Q: The target is the bacterial small ribosomal subunit protein uS17.

Target sequence: MAARKLQGTVVSDKMDKTRVVAVSRLAKHPIYQKMYKVTARFKAHDEQNEYKMGDVVIIEETRPVSRDKRFRIVGKI

Starting nanobody sequence: DVQLQESGGGLVQAGGSLRLSCAASGSDFDIYMLGWWRQAPGKEREFVARIWATGSTELADSVKGRFTISIDSAENTLALQMNRLKPEDTAVYYCFAFSDRDYWGQGTQVTVSS

Structure prediction before any mutation:
């Protein structure tokens, strides 16, 4: 299976080699059957501490780097 | 799985307008981006417009100022408002959803006569 890429915004750059990236998606409510926005936060690896809060980035699903870090930042928009 | 059904295509004179709609349905879907691509005869499918779940939009340079993309969440539809149409806009227009994988509609023909 090809690695999944997501677009998000860096919402925290305080951690060494780790950025928190907010990714939005549209989900469908099971009862009302209409789309609504859901935002989730992912920790993404940034080996060089290159990306800053506010950056719009592409993250790619990887092997887990740690228990809760399954993504890496592969580029900035 | 996501199912996409386009509508609103047809024949229109240059300078006219059309509104394309794409109904999104299915169960257990998470959509990160919805968009429109088009394919003219003998050409590769090309990007037209997309809208991310955040509401952020992007349009191809060739359609900026003429096309508008939007989501109607109450109707679960993606819309493409196409104004000041040109013969060069003639193509099959495909709805696209980026989710667990790529999903494509069957396409709707737009023909712009001069």
């Amino acid at each position: 299976m090809a690695a999944r890429k997501l677009q998000g915004t860096v919402v925290s750059d305080k951690m060494d080699k780790t950025r928190v990236v907010a990714v939005s998606r549209l989900a469908k409510h099971p009862i009302y059957q209409k789309m609504y926005k859901v935002t989730a936060r992912f920790k993404a690896h940034d080996e060089q501490n290159e990306y800053k809060m506010g950056d719009v980035v592409i993250i790619e699903e990887t092997r887990p780097v740690s228990r809760d870090k399954r993504f890496r930042i592969v580029g900035k928009i | 799985d996501v199912q996409l059904q386009e509508s609103g295509g047809g024949l229109v004179q240059a300078g006219g307008s059309l509104r394309l709609s794409c109904a999104a349905s299915g169960s257990d879907f998470d959509i990160y981006m919805l968009g429109w691509w088009r394919q003219a005869p003998g050409k590769e499918r090309e990007f037209v417009a997309r809208i991310w779940a955040t509401g952020s939009t992007e349009l191809a340079d060739s359609v900026k100022g003429r096309f508008t993309i939007s989501i109607d969440s109450a109707e679960n539809t993606l819309a493409l408002q196409m104004n000041r149409l040109k013969p060069e806009d003639t193509a099959v227009y495909y709805c696209f959803a980026f989710s667990d994988r790529d999903y494509w509609g069957q396409g709707t023909q737009v023909t712009v006569s001069s």

A: All structures and binding outcomes here are computational estimates, and none has been measured.

Q: With each chain numbered sequentially, is it true that p.Ile31Tyr in the nanobody would leave binding unaffected?

A: No, binding is predicted to drop. Ile31, in the CDR1 loop, shares a backbone-to-backbone hydrogen bond with target Leu26. With tyrosine there, the nanobody cannot be placed reliably on the target. The larger ring may be hard to fit where the two backbones meet, though that is an inference. The starting design remains the parent sequence.

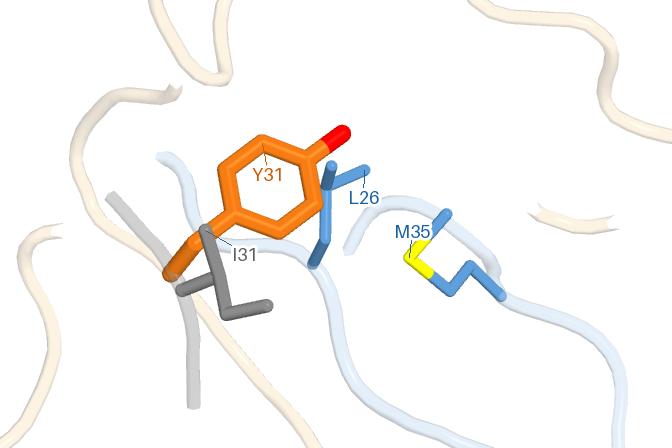
Close-up of p.Ile31Tyr laid onto the parent's pose, with the old side chain gray, the new one orange, and target Leu26 and Met35 blue. In every panel, a dashed line is a polar contact in that particular model; only those that persist from model to model count as bonds in the text.

Q: Does binding get worse or better with the p.Phe98Leu design?

A: Much better, according to the prediction. In CDR3, Phe98 rests against target Lys5 and Leu6, whereas leucine only grazes those two and Arg4. Lighter contact does not by itself explain such a gain, but a smaller hydrophobic side chain may let the surrounding interface settle more comfortably. This design becomes the parent sequence.

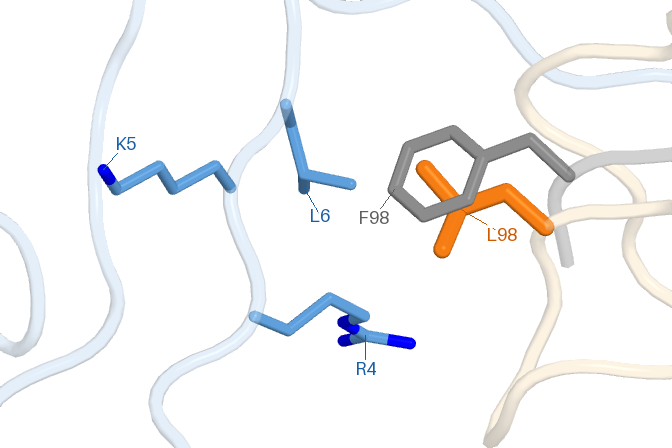
The p.Phe98Leu substitution beside target Arg4, Lys5 and Leu6.

Q: How does p.Ser99Arg stack up against that parent sequence?

A: Ahead of it on predicted binding. This CDR3 position makes a backbone hydrogen bond to target Arg4 with either residue. The new contacts appear in CDR1, where binder Phe29 now lies against target Ala27 and binder Asp30 forms a backbone-to-backbone hydrogen bond with target Leu26. The benefit may therefore be indirect. Arg99 is carried forward.

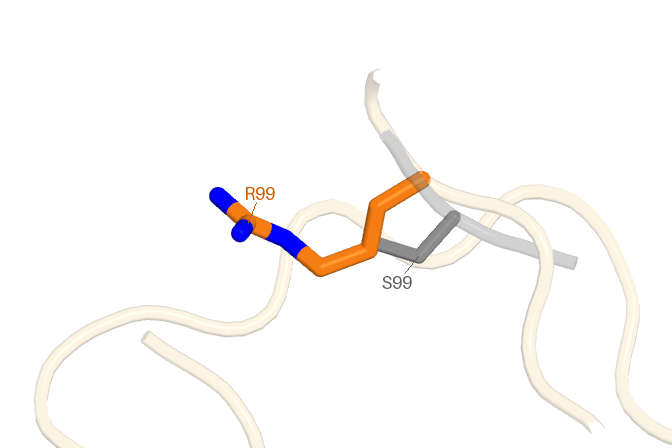
The site of p.Ser99Arg, with no target residue near enough to be drawn.

Q: Up, down or flat: binding after p.Ala53Asn?

A: Sharply down, as modelled. Ala53 in CDR2 nestles against target Ser24, Arg25 and Leu26, while the asparagine design has no dependable bound arrangement. A site that suits a methyl group plausibly lacks room for a larger, polar amide. Alanine stays.

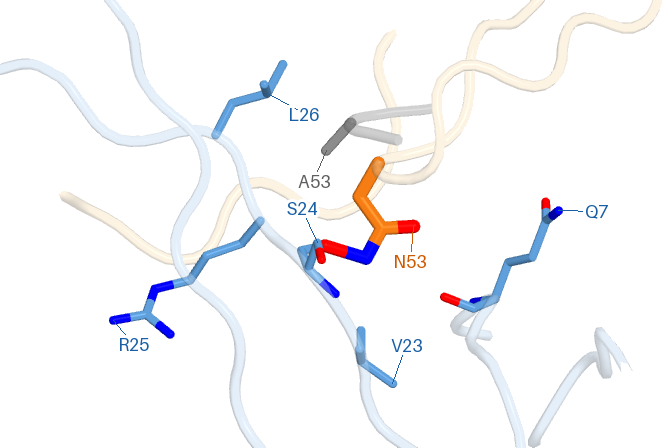
The p.Ala53Asn substitution with target Gln7, Val23, Ser24, Arg25 and Leu26.

Q: Is binding gained or reduced with p.Ile31Phe?

A: Greatly reduced, in the prediction. Position 31 keeps its backbone bond to target Leu26, but its CDR1 neighbours suffer. Binder Gly26 loses its hydrogen bond to target Lys28, binder Phe29 leaves target Ala27, and binder Asp30 loses its backbone bond to target Leu26. The ring seems to disturb how the whole loop sits, and the substitution is dropped.

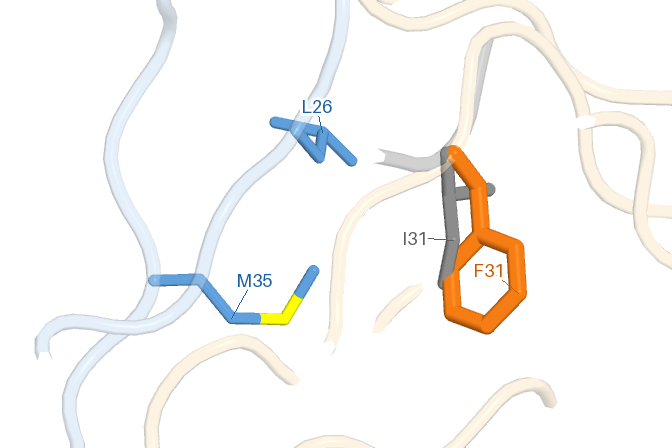
Target Leu26 and Met35 near the p.Ile31Phe substitution.

Q: Is the p.Phe29Tyr design going to bind the target worse?

A: Yes, it is expected to. Both rings at this CDR1 position lie against target Ala27, Lys28 and Met35, so the contacts do not explain the decline. One possibility is that the added hydroxyl gives up water without finding a hydrogen-bonding partner. The parent sequence keeps Phe29.

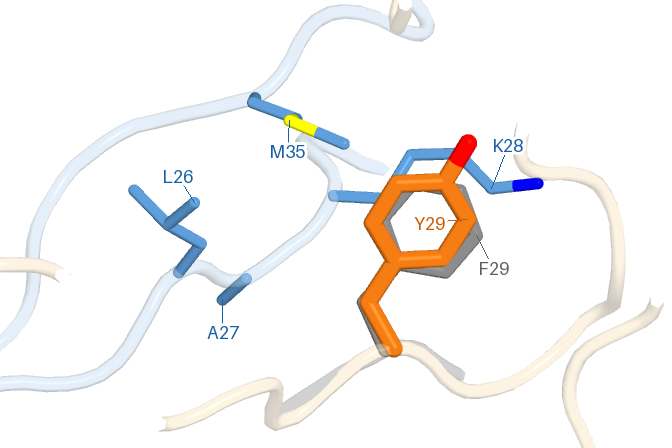
A view of p.Phe29Tyr with target Leu26, Ala27, Lys28 and Met35.

Q: Is it true that p.Ser27Tyr would leave binding unaffected?

A: No, computed binding falls. Ser27 in CDR1 only brushes target Lys28, and tyrosine does no more despite its size. The ring adds no useful contact, although why it does harm is unclear. Serine is retained.

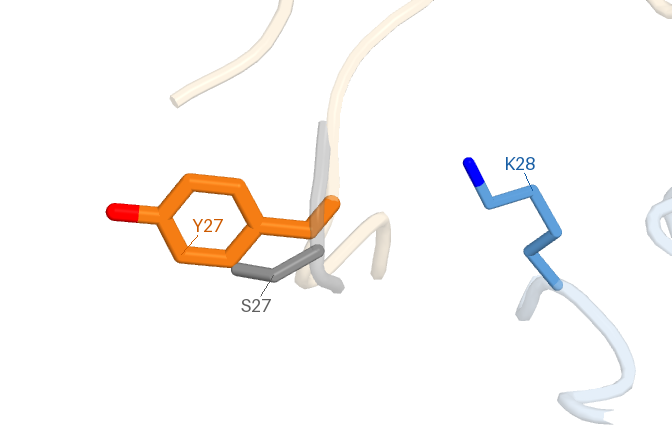
The p.Ser27Tyr substitution next to target Lys28.

Q: Can you tell me whether binding gets worse or better with p.Asp100Phe?

A: Most likely neither, going by the prediction. Aspartate and phenylalanine at this CDR3 position both make only glancing contact with target Arg4. Aspartate can pair with arginine, but it forms no steady salt bridge here, which may be why its charge is dispensable. The parent sequence is unchanged.

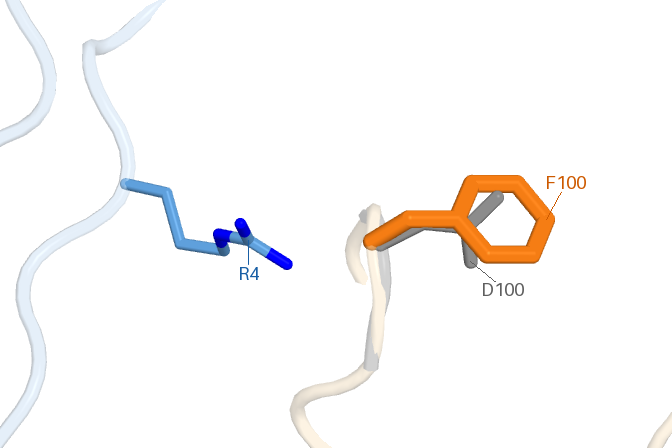
Target Arg4 alongside the p.Asp100Phe substitution.

Q: How does p.Ile31Leu compare with the parent sequence on binding?

A: It is predicted to fall behind. Leucine preserves this position's backbone bond to target Leu26, but neighbouring binder Asp30 loses its own bond to that residue. Leucine matches isoleucine in size and branches farther from the backbone. Taken with the two aromatic designs, this suggests that isoleucine's particular shape supports CDR1. Ile31 stays.

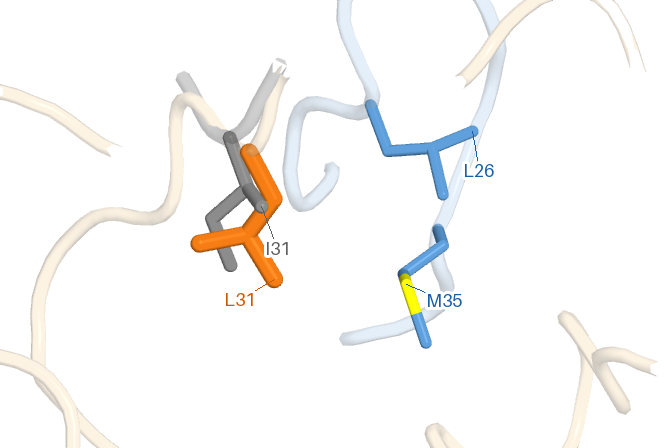
Close-up of p.Ile31Leu with target Leu26 and Met35.

Q: Is binding up, down or flat after p.Ser56Asp?

A: Flat, as computed. Ser56 in CDR2 scarcely reaches target Gln7, while aspartate forms a hydrogen bond to it. That bond may only repay the cost of drawing a charged group away from water. The substitution is not kept.

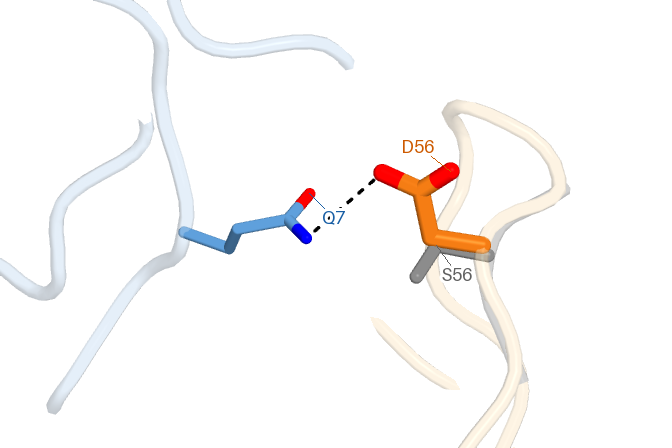
The p.Ser56Asp substitution and target Gln7.

Q: Is binding gained or reduced with p.Phe29Ile?

A: Reduced, the prediction says. Phenylalanine spans target Ala27, Lys28 and Met35, but isoleucine reaches only the latter two. Binder Asn76, in the framework, also loses contact with target Lys34. Being hydrophobic appears insufficient here, and the broad, flat ring probably covers this surface better. Phe29 remains.

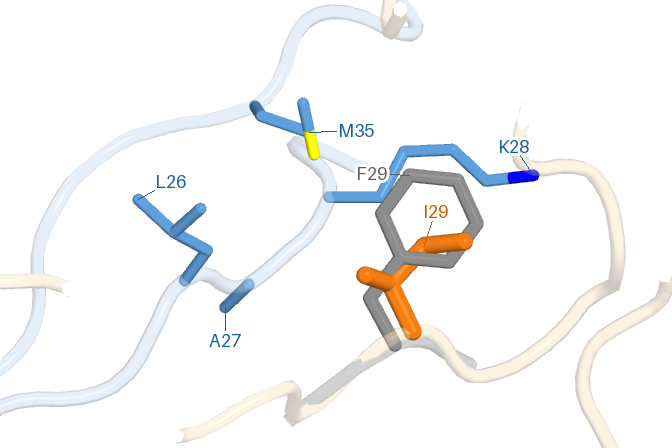
Target Leu26, Ala27, Lys28 and Met35 around the p.Phe29Ile substitution.

Q: Is p.Gly26Glu going to make the nanobody bind worse?

A: Yes, far worse in the modelled complex. Gly26 in CDR1 makes a backbone hydrogen bond to target Lys28. Glutamate hardly meets that lysine despite its opposite charge, and binder Asn76 again comes away from target Lys34. Glycine allows backbone angles that other residues resist, and the loop may depend on them. The design is set aside.

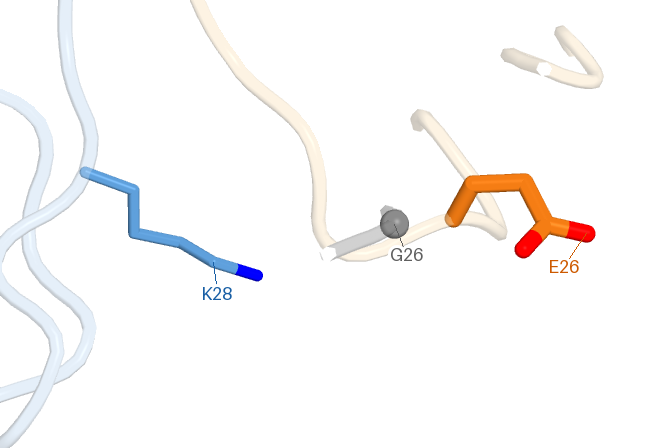
A view of p.Gly26Glu with target Lys28.

Q: Would p.Thr54Ser leave binding unaffected?

A: No, binding is predicted to rise. Thr54 in CDR2 only skims target Gln7, Ser24 and Lys37. Serine forms a hydrogen bond to that glutamine, and binder Ser56 gains one to it as well. Removing threonine's methyl group may free the hydroxyl to approach at a better angle. Ser54 joins the parent sequence.

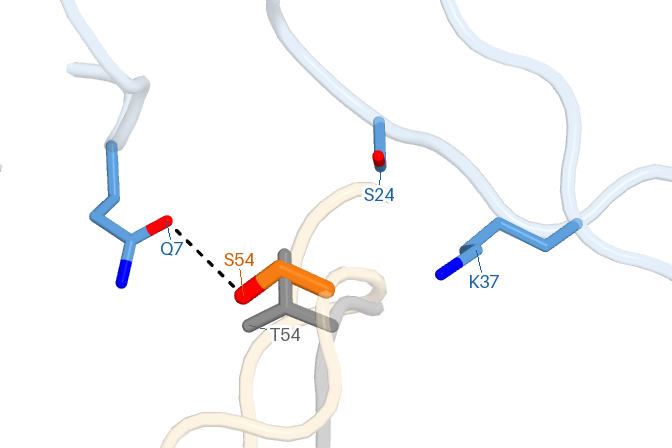
The p.Thr54Ser substitution with target Gln7, Ser24 and Lys37.

Q: Does binding get worse or better with p.Ser56Ile?

A: Better, by the computed estimate. Binder position 56 trades its new hydrogen bond with target Gln7 for nonpolar contact with target Val56. Since aspartate's bond to the same glutamine brings no advantage in the earlier design, covering hydrophobic surface seems to be worth more at this position. Ile56 is carried forward.

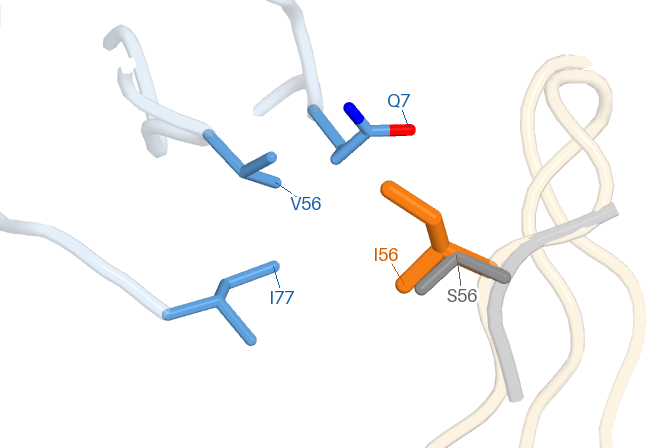
Close-up of p.Ser56Ile with target Gln7, Val56 and Ile77.

Q: How does p.Asp28Asn stack up against the updated parent sequence?

A: Roughly level in predicted binding. Neither residue at this CDR1 position holds a lasting contact with the target, so removing the negative charge apparently matters little. Asp28 is left in place.

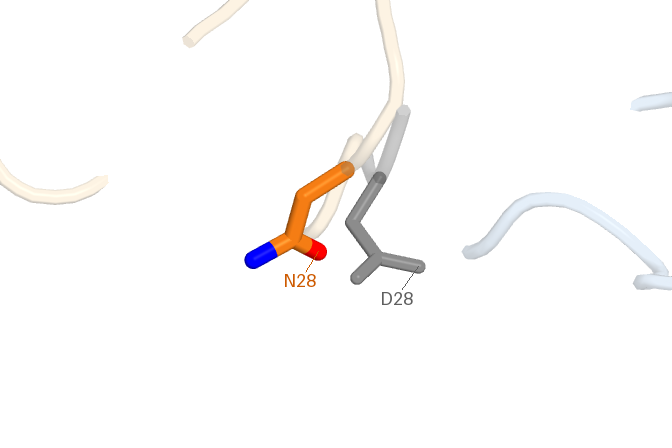
The site of p.Asp28Asn, where no target residue lies close enough to be shown.

Q: Up, down or flat: binding after p.Tyr32Glu?

A: Down, by a large predicted margin. Tyr32 in CDR1 lies across target Leu6, Val23 and Arg25. Glutamate keeps only the leucine contact and forms a salt bridge with target Arg4, while binder Leu98, which by now rests on that arginine, loses its hold there. The charge pair apparently cannot replace the ring's broad packing. Tyrosine stays.

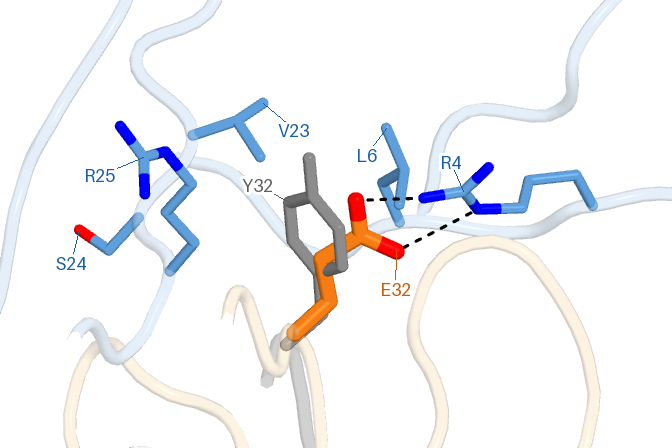
The p.Tyr32Glu substitution among target Arg4, Leu6, Val23, Ser24 and Arg25.

Q: Is binding gained or reduced with p.Ala53Val?

A: Modelled binding is heavily reduced. Valine keeps alanine's contacts with target Ser24, Arg25 and Leu26 and adds Lys37. However, Ser73 in the binder's framework loses both its backbone hydrogen bond and its packing with target Met35. The extra bulk may lever the framework away, which would fit the poor result with asparagine. Ala53 is retained.

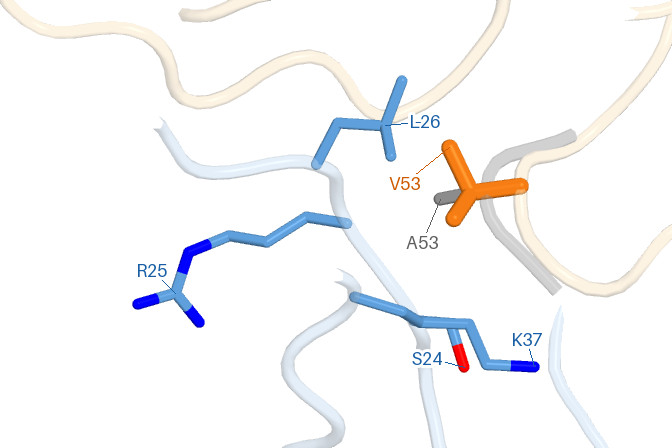
Target Ser24, Arg25, Leu26 and Lys37 around the p.Ala53Val substitution.

Q: Is the p.Leu98Phe design going to bind worse?

A: Yes, restoring the original residue is predicted to weaken binding. Either side chain now sits against target Arg4. With phenylalanine, binder Ile56 gains contact with target Ile77, but binder Arg99 loses its backbone hydrogen bond to target Arg4. This again suggests that the ring fits CDR3 less comfortably, and Leu98 stays.

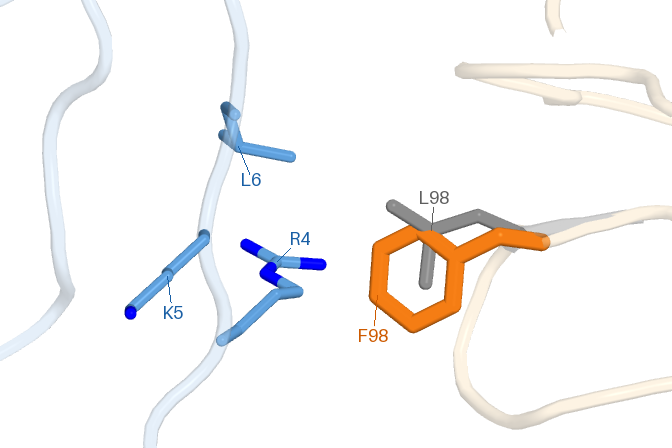
A view of p.Leu98Phe with target Arg4, Lys5 and Leu6.

Q: Is it true that p.Ser27Leu would leave binding unaffected?

A: Yes, predicted binding is essentially unaffected. Like serine, leucine makes only fleeting contact with target Lys28. The position tolerates it better than tyrosine but gains nothing, so the parent sequence keeps Ser27.

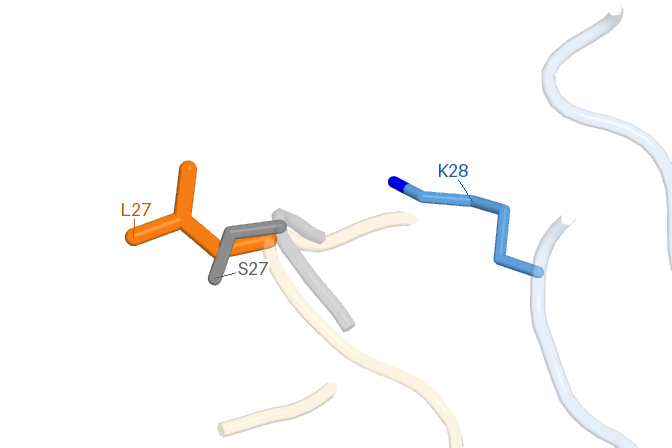
The p.Ser27Leu substitution beside target Lys28.

Q: Which design comes out best overall?

A: The one carrying p.Thr54Ser/p.Ser56Ile/p.Phe98Leu/p.Ser99Arg. It is predicted to bind far better than the starting nanobody, and its interface is modelled with confidence.

Its sequence is: DVQLQESGGGLVQAGGSLRLSCAASGSDFDIYMLGWWRQAPGKEREFVARIWASGITELADSVKGRFTISIDSAENTLALQMNRLKPEDTAVYYCFALRDRDYWGQGTQVTVSS

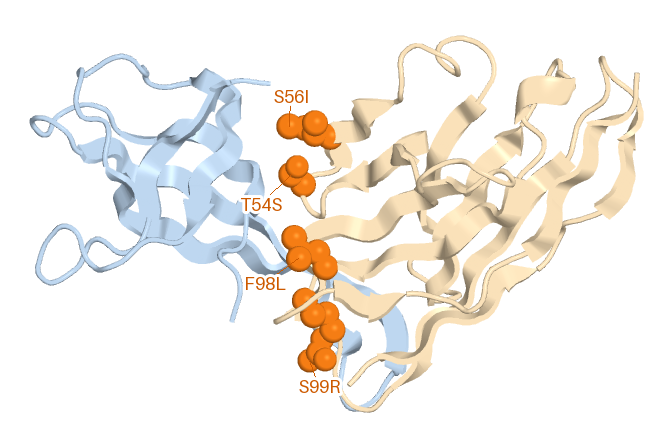
The whole final complex, with the target pale blue, the binder pale orange, and side chains that differ from the start as orange spheres.

Q: What does this target want from a binder?

A: The predictions favor a binder that lays its backbone along the target's strands. In CDR1, Gly26 hydrogen-bonds to target Lys28, while Asp30 and Ile31 pair with the backbone of target Leu26. Binder Asp30 also forms a salt bridge with target Arg25. Glycine at 26 and isoleucine at 31 appear to preserve this geometry. The loop's two rings supply broad packing, with Phe29 on target Ala27, Lys28 and Met35, and Tyr32 on target Leu6, Val23 and Arg25. The framework takes part too, with Ser73, Ala74 and Asn76 meeting the target from Gln33 to Met35.

In CDR2, Trp52 lies against target Leu6, Gln7 and Ile58. Beside it, the predictions prefer a small alanine at 53, a serine at 54 to bond with target Gln7, and a hydrophobic isoleucine at 56 to reach target Val56. In CDR3, they prefer leucine at 98 and arginine at 99, both next to target Arg4.

They disfavor extra bulk at binder position 53, rings or altered branching at 31, tyrosine at 27, tyrosine or isoleucine at 29, and phenylalanine at 98. Although this target surface is rich in lysine and arginine, glutamate at binder position 26 or 32 carries a large predicted cost, which suggests that close fit and intact backbone bonds count for more here than added negative charge.